Side-chain changes in a minibinder directed at a LytTR family regulator

The target is a LytTR family transcriptional regulator from Alphaproteobacteria, possibly a single domain of the full protein. Its binding site combines a helix near the amino terminus, a short strand and neighbouring loops, where hydrophobic side chains lie among charged ones.

Target sequence: MAPRPKFLDRLPPRLYGAALYAVEAQDHYLQVYTSRGTDLILLRMSDAIDELGGIEGARVHRSWWIARSAIVKSIKTNGKAMLTLSGDLEVPVSRSYVRALRELGWI

The binder is an 84-residue protein of three helices, with this starting sequence: SKEEEEKMDRIYSLYDQAQNAFNSGRKNGNVEELEAAIQLFEEIEKEFIAIGNEEESRRFSYLLRQRRRYIRYYIREVRRKRRQ

This is the structural model for those sequences.
């Protein structure tokens, strides 16, 4: 039994049990996107990524981490990509991350 | 700036403390821990307004008010259950 990622303890109880889709950095806080809604938490993206280690996902942009299971489709243009995630969320993939995602088979 | 980063480190630490107090108070049904979480979120809001830009401060103040309202609701639920 894998331990529950520490990151999930930061979410309010209304989001317990929700599927995590993405985390977006905005200034000093993170917007968290889930199957049951969103929330804002005060945490650095680098710390969040460390705490998300038990969920299959990746940073795809300086401001975005996404869960693998949330990816619905992708569109590639000029060495960049745009992901559509569950919940109709659109997430940019910067050039520096596109190659890694392609090698993983995610896009 | 260096001074701004030190203030933010303190604010991140207070936020973690507030979350821990809320989680522990919920787990144990402990009203004093829940009230401590409310006071910590109030302190965080004051500190953050002094540092953040206008839009960031407005969004975060809204978040912190919602957190405090939820905790106050939960305190009433703990007290209601004790009367049973």
């Amino acid at each position: 039994m894998a331990p529950r990622p520490k990151f999930l303890d930061r979410l309010p109880p209304r989001l317990y049990g929700a599927a995590l889709y993405a985390v977006e950095a905005q200034d000093h806080y993170l917007q968290v996107y889930t199957s049951r809604g969103t929330d804002l938490i005060l945490l650095r993206m680098s710390d969040a990524i460390d705490e998300l280690g038990g969920i299959e996902g990746a940073r795809v942009h300086r401001s975005w981490w996404i869960a693998r299971s949330a990816i619905v489709k992708s569109i590639k243009t000029n060495g960049k990509a745009m992901l559509t995630l569950s919940g109709d969320l659109e997430v940019p993939v910067s050039r520096s991350y596109v190659r890694a995602l392609r090698e993983l088979g995610w896009i | 700036s260096k001074e701004e980063e030190e203030k933010m480190d303190r604010i991140y630490s207070l936020y973690d403390q507030a979350q821990n107090a809320f989680n522990s108070g919920r787990k144990n049904g402990n009203v004093e821990e829940l009230e401590a979480a409310i006071q910590l979120f109030e302190e965080i809001e004051k500190e953050f307004i002094a540092i953040g830009n206008e839009e960031e401060s407005r969004r975060f103040s809204y978040l912190l008010r919602q957190r405090r309202r939820y905790i106050r609701y939960y305190i009433r639920e703990v007290r209601r259950k004790r009367r049973q």

All structures here are modelled and all binding outcomes predicted from them, not measured. Each step alters the reference, the best design so far, and is compared with it. Residues belong to the binder unless assigned to the target.

The first step, D16S, changes Asp16 in helix 1, which forms a salt bridge with target Arg10. It is predicted to be neutral and is not kept. Ser16 hydrogen-bonds to the same arginine, which may compensate for the lost charge pair.

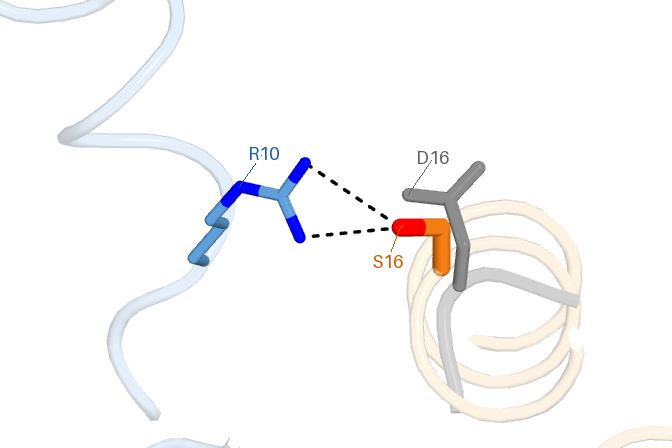
D16S beside target Arg10, with the old side chain gray, the new one orange and target residues blue. Throughout, dashed lines are the polar contacts of just the one model drawn; the text counts only contacts that most of the models share.

Y15W+F48Y enlarges two aromatic residues: Tyr15 in helix 1, which rests on target Leu42, and Phe48 in helix 2, which meets target His28. Predicted binding is weaker, and both changes are discarded. The complex cannot be modelled reliably, so contacts offer no explanation, and neither change can be blamed alone.

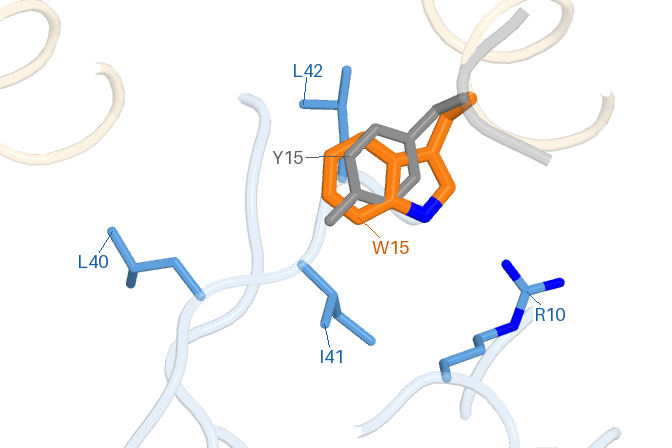
Y15W with target Arg10, Leu40, Ile41 and Leu42.

D9Y replaces Asp9 in helix 1, the salt-bridge partner of target Arg44. The change is predicted to diminish binding and is dropped. The binder's placement is uncertain, although exchanging a carboxylate for a bulky neutral ring beside an arginine is a plausible cause.

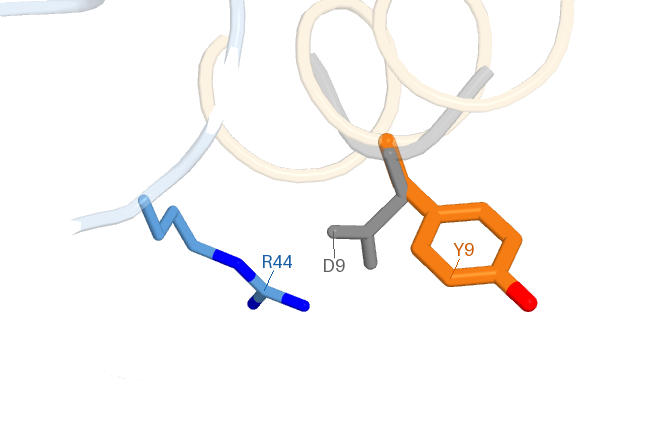
D9Y with target Arg44.

F60V shrinks Phe60 in helix 3, which lies against target Leu42. The modelled interaction gets much stronger, and this design becomes the reference. Val60 touches both Leu42 and Tyr29 of the target. Elsewhere, Glu4 gains a hydrogen bond to target His28 and Tyr15 reaches target Ile41, while Glu56 and Arg59 lose some contacts with the target loop spanning Gln26 to His28. A compact hydrophobic residue probably lets the helices settle better against this surface.

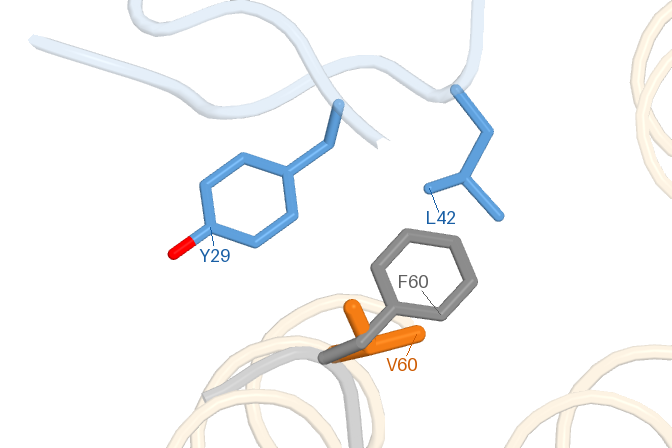
F60V with target Tyr29 and Leu42.

D9E lengthens the acidic side chain paired with target Arg44 by one methylene. Predicted binding is essentially unchanged, so Asp9 stays. Glu9 preserves the salt bridge, which, together with the tyrosine result, suggests that charge matters more here than exact length.

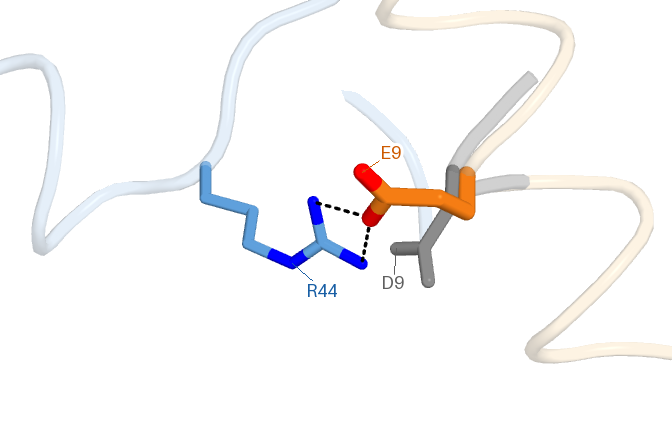
D9E with target Arg44.

Y15F removes the hydroxyl from Tyr15, now in contact with target Ile41 and Leu42. This is predicted to boost binding and is carried forward. Phe15 keeps both contacts, Phe22 settles against target Pro13, and Arg67 gains a hydrogen bond to the backbone of target Arg10. A wholly nonpolar ring may suit this aliphatic patch because it has no hydroxyl to withdraw from water.

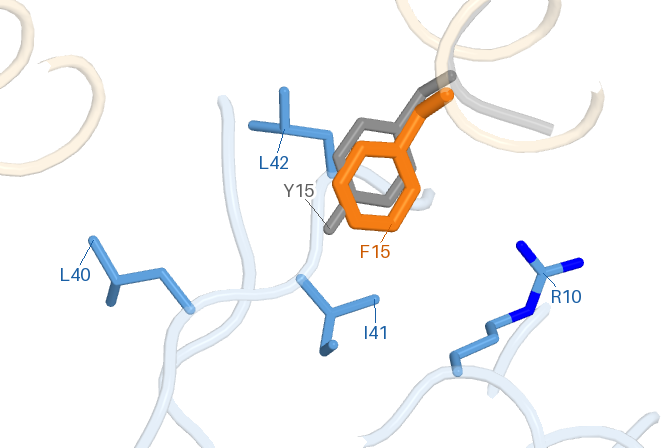
Y15F with target Arg10, Leu40, Ile41 and Leu42.

F15I exchanges that ring, which covers target Ile41 and Leu42, for a branched aliphatic chain. The variant is expected to be a much weaker binder, and Phe15 is retained. Of the two target residues, Ile15 reaches only Leu42. Gln19 and Asn23 also lose hydrogen bonds to the target backbone, and Phe22 leaves target Pro13. Hydrophobicity alone thus seems insufficient, and the ring's reach may help seat the rest of helix 1.

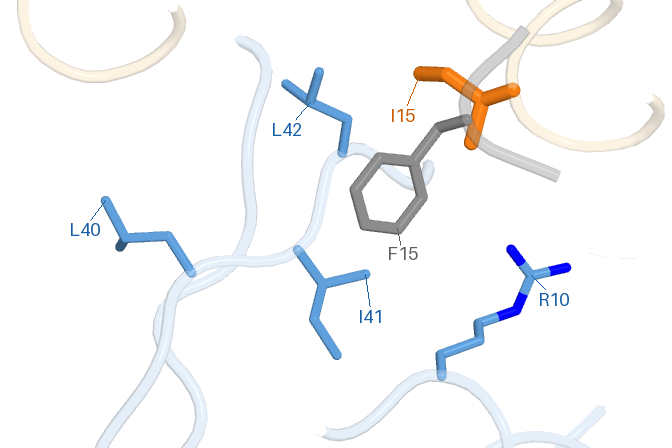
F15I with target Arg10, Leu40, Ile41 and Leu42.

F48R puts a charged residue in place of Phe48, which in the reference touches target His28 and Leu42. The change is predicted to be strongly deleterious and is rejected. Arg48 makes no persistent contact with the target, and Val60 parts from target Tyr29. A flexible, charged chain is probably a poor substitute for the ring in this largely nonpolar cluster.

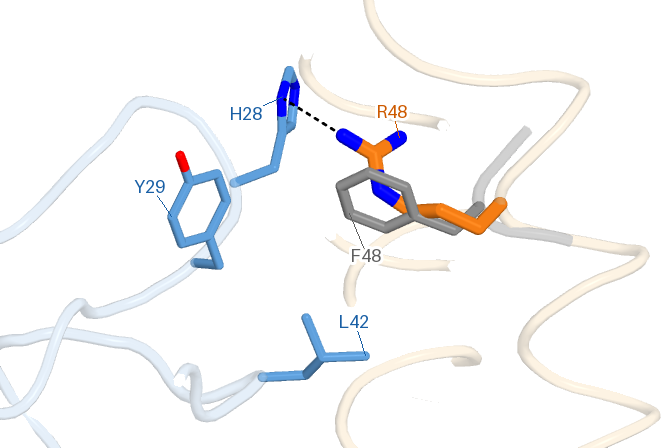
F48R with target His28, Tyr29 and Leu42.

D16S is then applied to the current reference, where Asp16 pairs with both Lys6 and Arg10 of the target. The modelled interaction is about as strong as before, and Asp16 remains. Ser16 hydrogen-bonds to target Arg10, while Gln19 loses its bond to that residue's backbone. The salt bridges may add little net stability, as is common where water competes for charges.

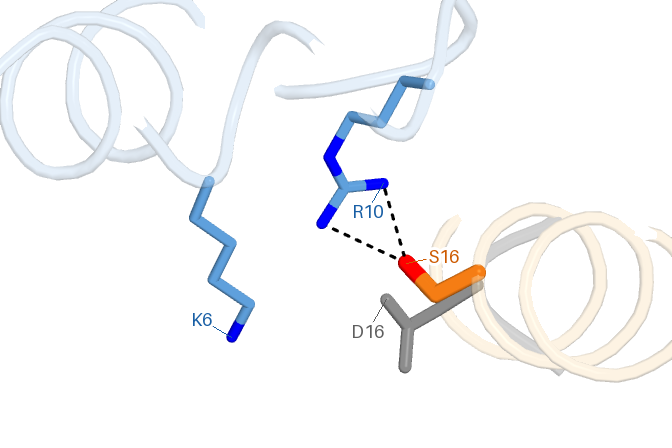
D16S with target Lys6 and Arg10.

Q19V+L63M alters two helices. Gln19 in helix 1 lies against target Arg10 and hydrogen-bonds to its backbone, while Leu63 in helix 3 touches target Leu40. The pair is predicted to be beneficial, and both changes enter the reference. Val19 stays on target Arg10 without the hydrogen bond, and Met63 spans target Leu40 and Leu42, although Phe48 loses touch with the latter. Improved nonpolar packing is a possible reason, but the gain cannot be assigned to either change alone.

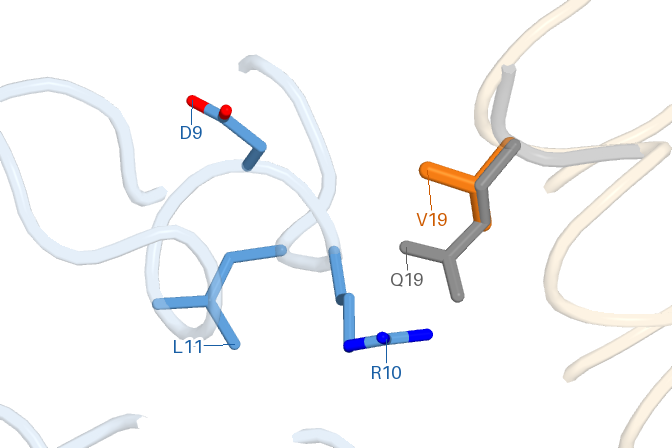
Q19V with target Asp9, Arg10 and Leu11.

E56S shortens Glu56 in helix 3, which hydrogen-bonds to target His28, rests against it and target Tyr29, and sits near the like charge of target Asp27. Predicted binding holds level, and the change is not adopted. Ser56 hydrogen-bonds to target Asp27 and still touches target Tyr29. Relief of repulsion may offset the lost histidine contacts.

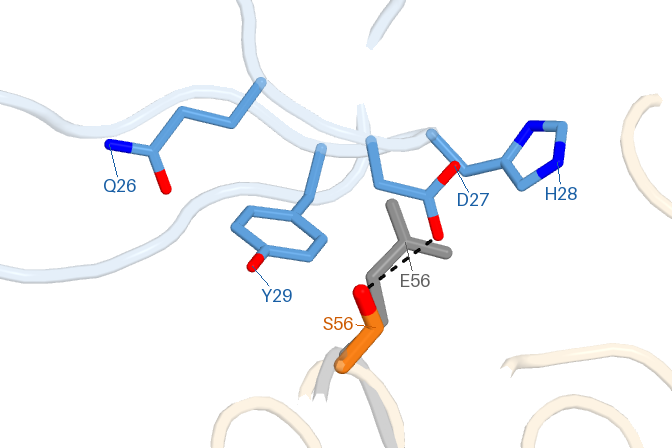
E56S with target Gln26, Asp27, His28 and Tyr29.

D16S recurs with Val19 and Met63 present, again removing salt bridges to target Lys6 and Arg10. It is predicted to be neutral, leaving the reference as it is. Serine once more hydrogen-bonds to target Arg10, so a small polar residue appears sufficient across these backgrounds.

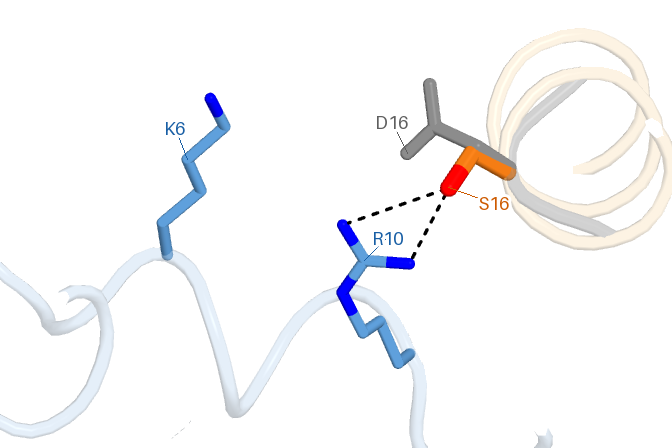
D16S with Lys6 and Arg10 of the target.

M63N places a polar amide where Met63 contacts target Leu40 and Leu42. The variant is expected to bind about equally well, and Met63 is kept. Asn63 still touches target Leu40 and adds a hydrogen bond to target Asp39, while Phe48 regains target Leu42. The position seems to border polar and nonpolar surfaces, so that either chemistry can serve.

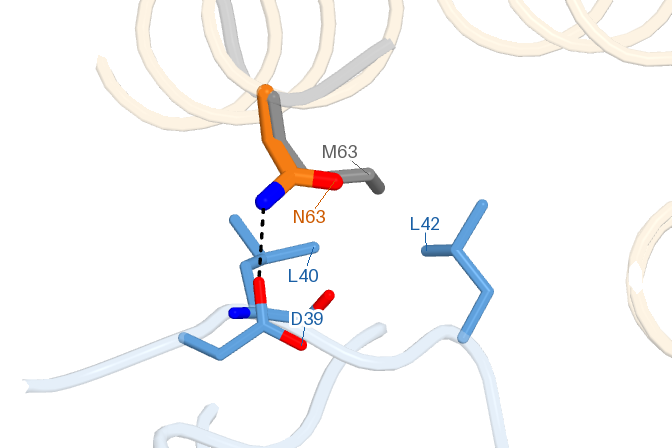
M63N with target Asp39, Leu40 and Leu42.

R59Y replaces Arg59 in helix 3, which hydrogen-bonds to target Tyr29. Little difference in binding is predicted, and the reference stands. Tyr59 lies against target Tyr29, Gln31 and Leu40 and hydrogen-bonds to the glutamine. However, Val60 and Met63 both lose target Leu42, and Asp16 loses target Lys6, so gains and losses may cancel.

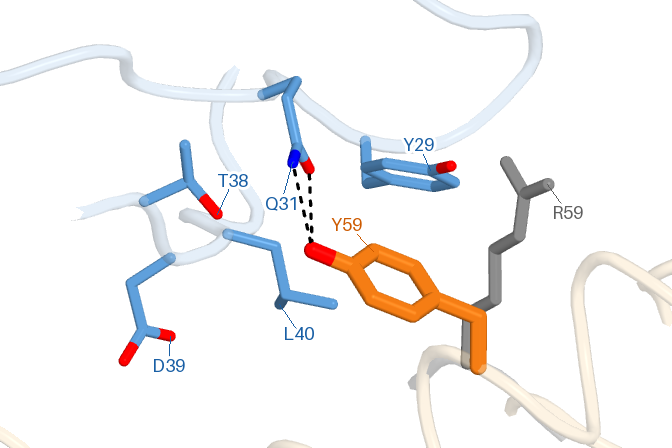
R59Y with target Tyr29, Gln31, Thr38, Asp39 and Leu40.

E4K reverses the charge of Glu4, which hydrogen-bonds to target His28 from the start of helix 1. The change is predicted to be neutral and is set aside. Lys4 only grazes the histidine, implying that the original bond contributes little.

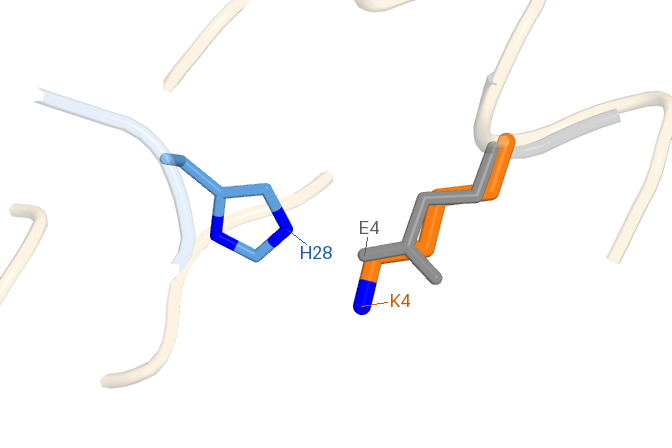
E4K with target His28.

K81A trims Lys81, which lies near the end of helix 3 without any lasting target contact. Predicted binding stays about the same, and Lys81 remains. Ala81 likewise has no regular partner, as expected for a position outside the interface.

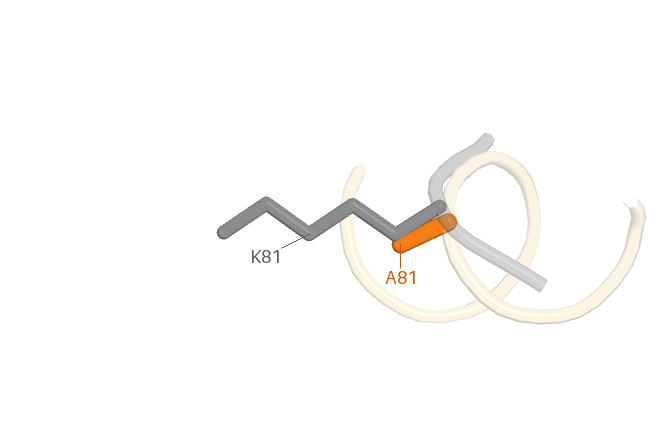
K81A, with no target residue near enough to be drawn.

The best design overall carries Y15F+Q19V+F60V+L63M. Its interface is modelled with confidence, and it is expected to be a much stronger binder than the starting design.

Final sequence: SKEEEEKMDRIYSLFDQAVNAFNSGRKNGNVEELEAAIQLFEEIEKEFIAIGNEEESRRVSYMLRQRRRYIRYYIREVRRKRRQ

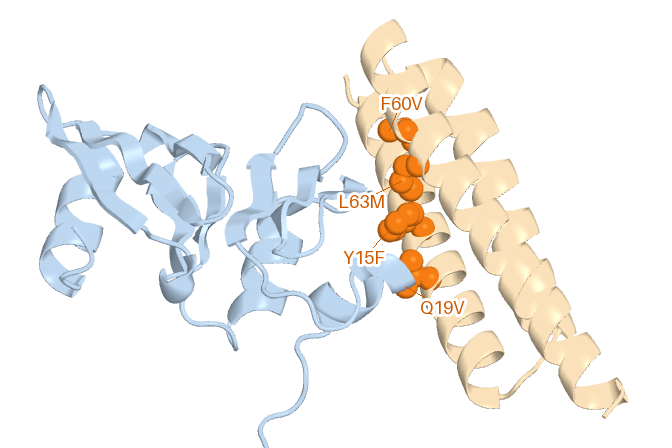
The final complex, with the target pale blue, the binder pale orange and side chains that differ from the start as orange spheres.

The predictions favor a binder that surrounds target Leu40, Ile41 and Leu42, and the adjoining His28 and Tyr29, with well-fitted nonpolar side chains. Among the residues tried, this means phenylalanine at binder positions 15 and 48 and the smaller valine at 60. Val19 and Met63 are favored as a pair, although asparagine does about as well at 63. Tyr12 and Arg67 hydrogen-bond to the target backbone in both the starting and final models, but their importance is untested.

Around this core, the predictions favor an acidic residue at position 9, opposite target Arg44, and tolerate the changes tried at 4, 16, 56, 59 and 81. They argue against isoleucine at 15, arginine at 48, tyrosine at 9, phenylalanine at 60, and enlarging the rings at 15 and 48 together.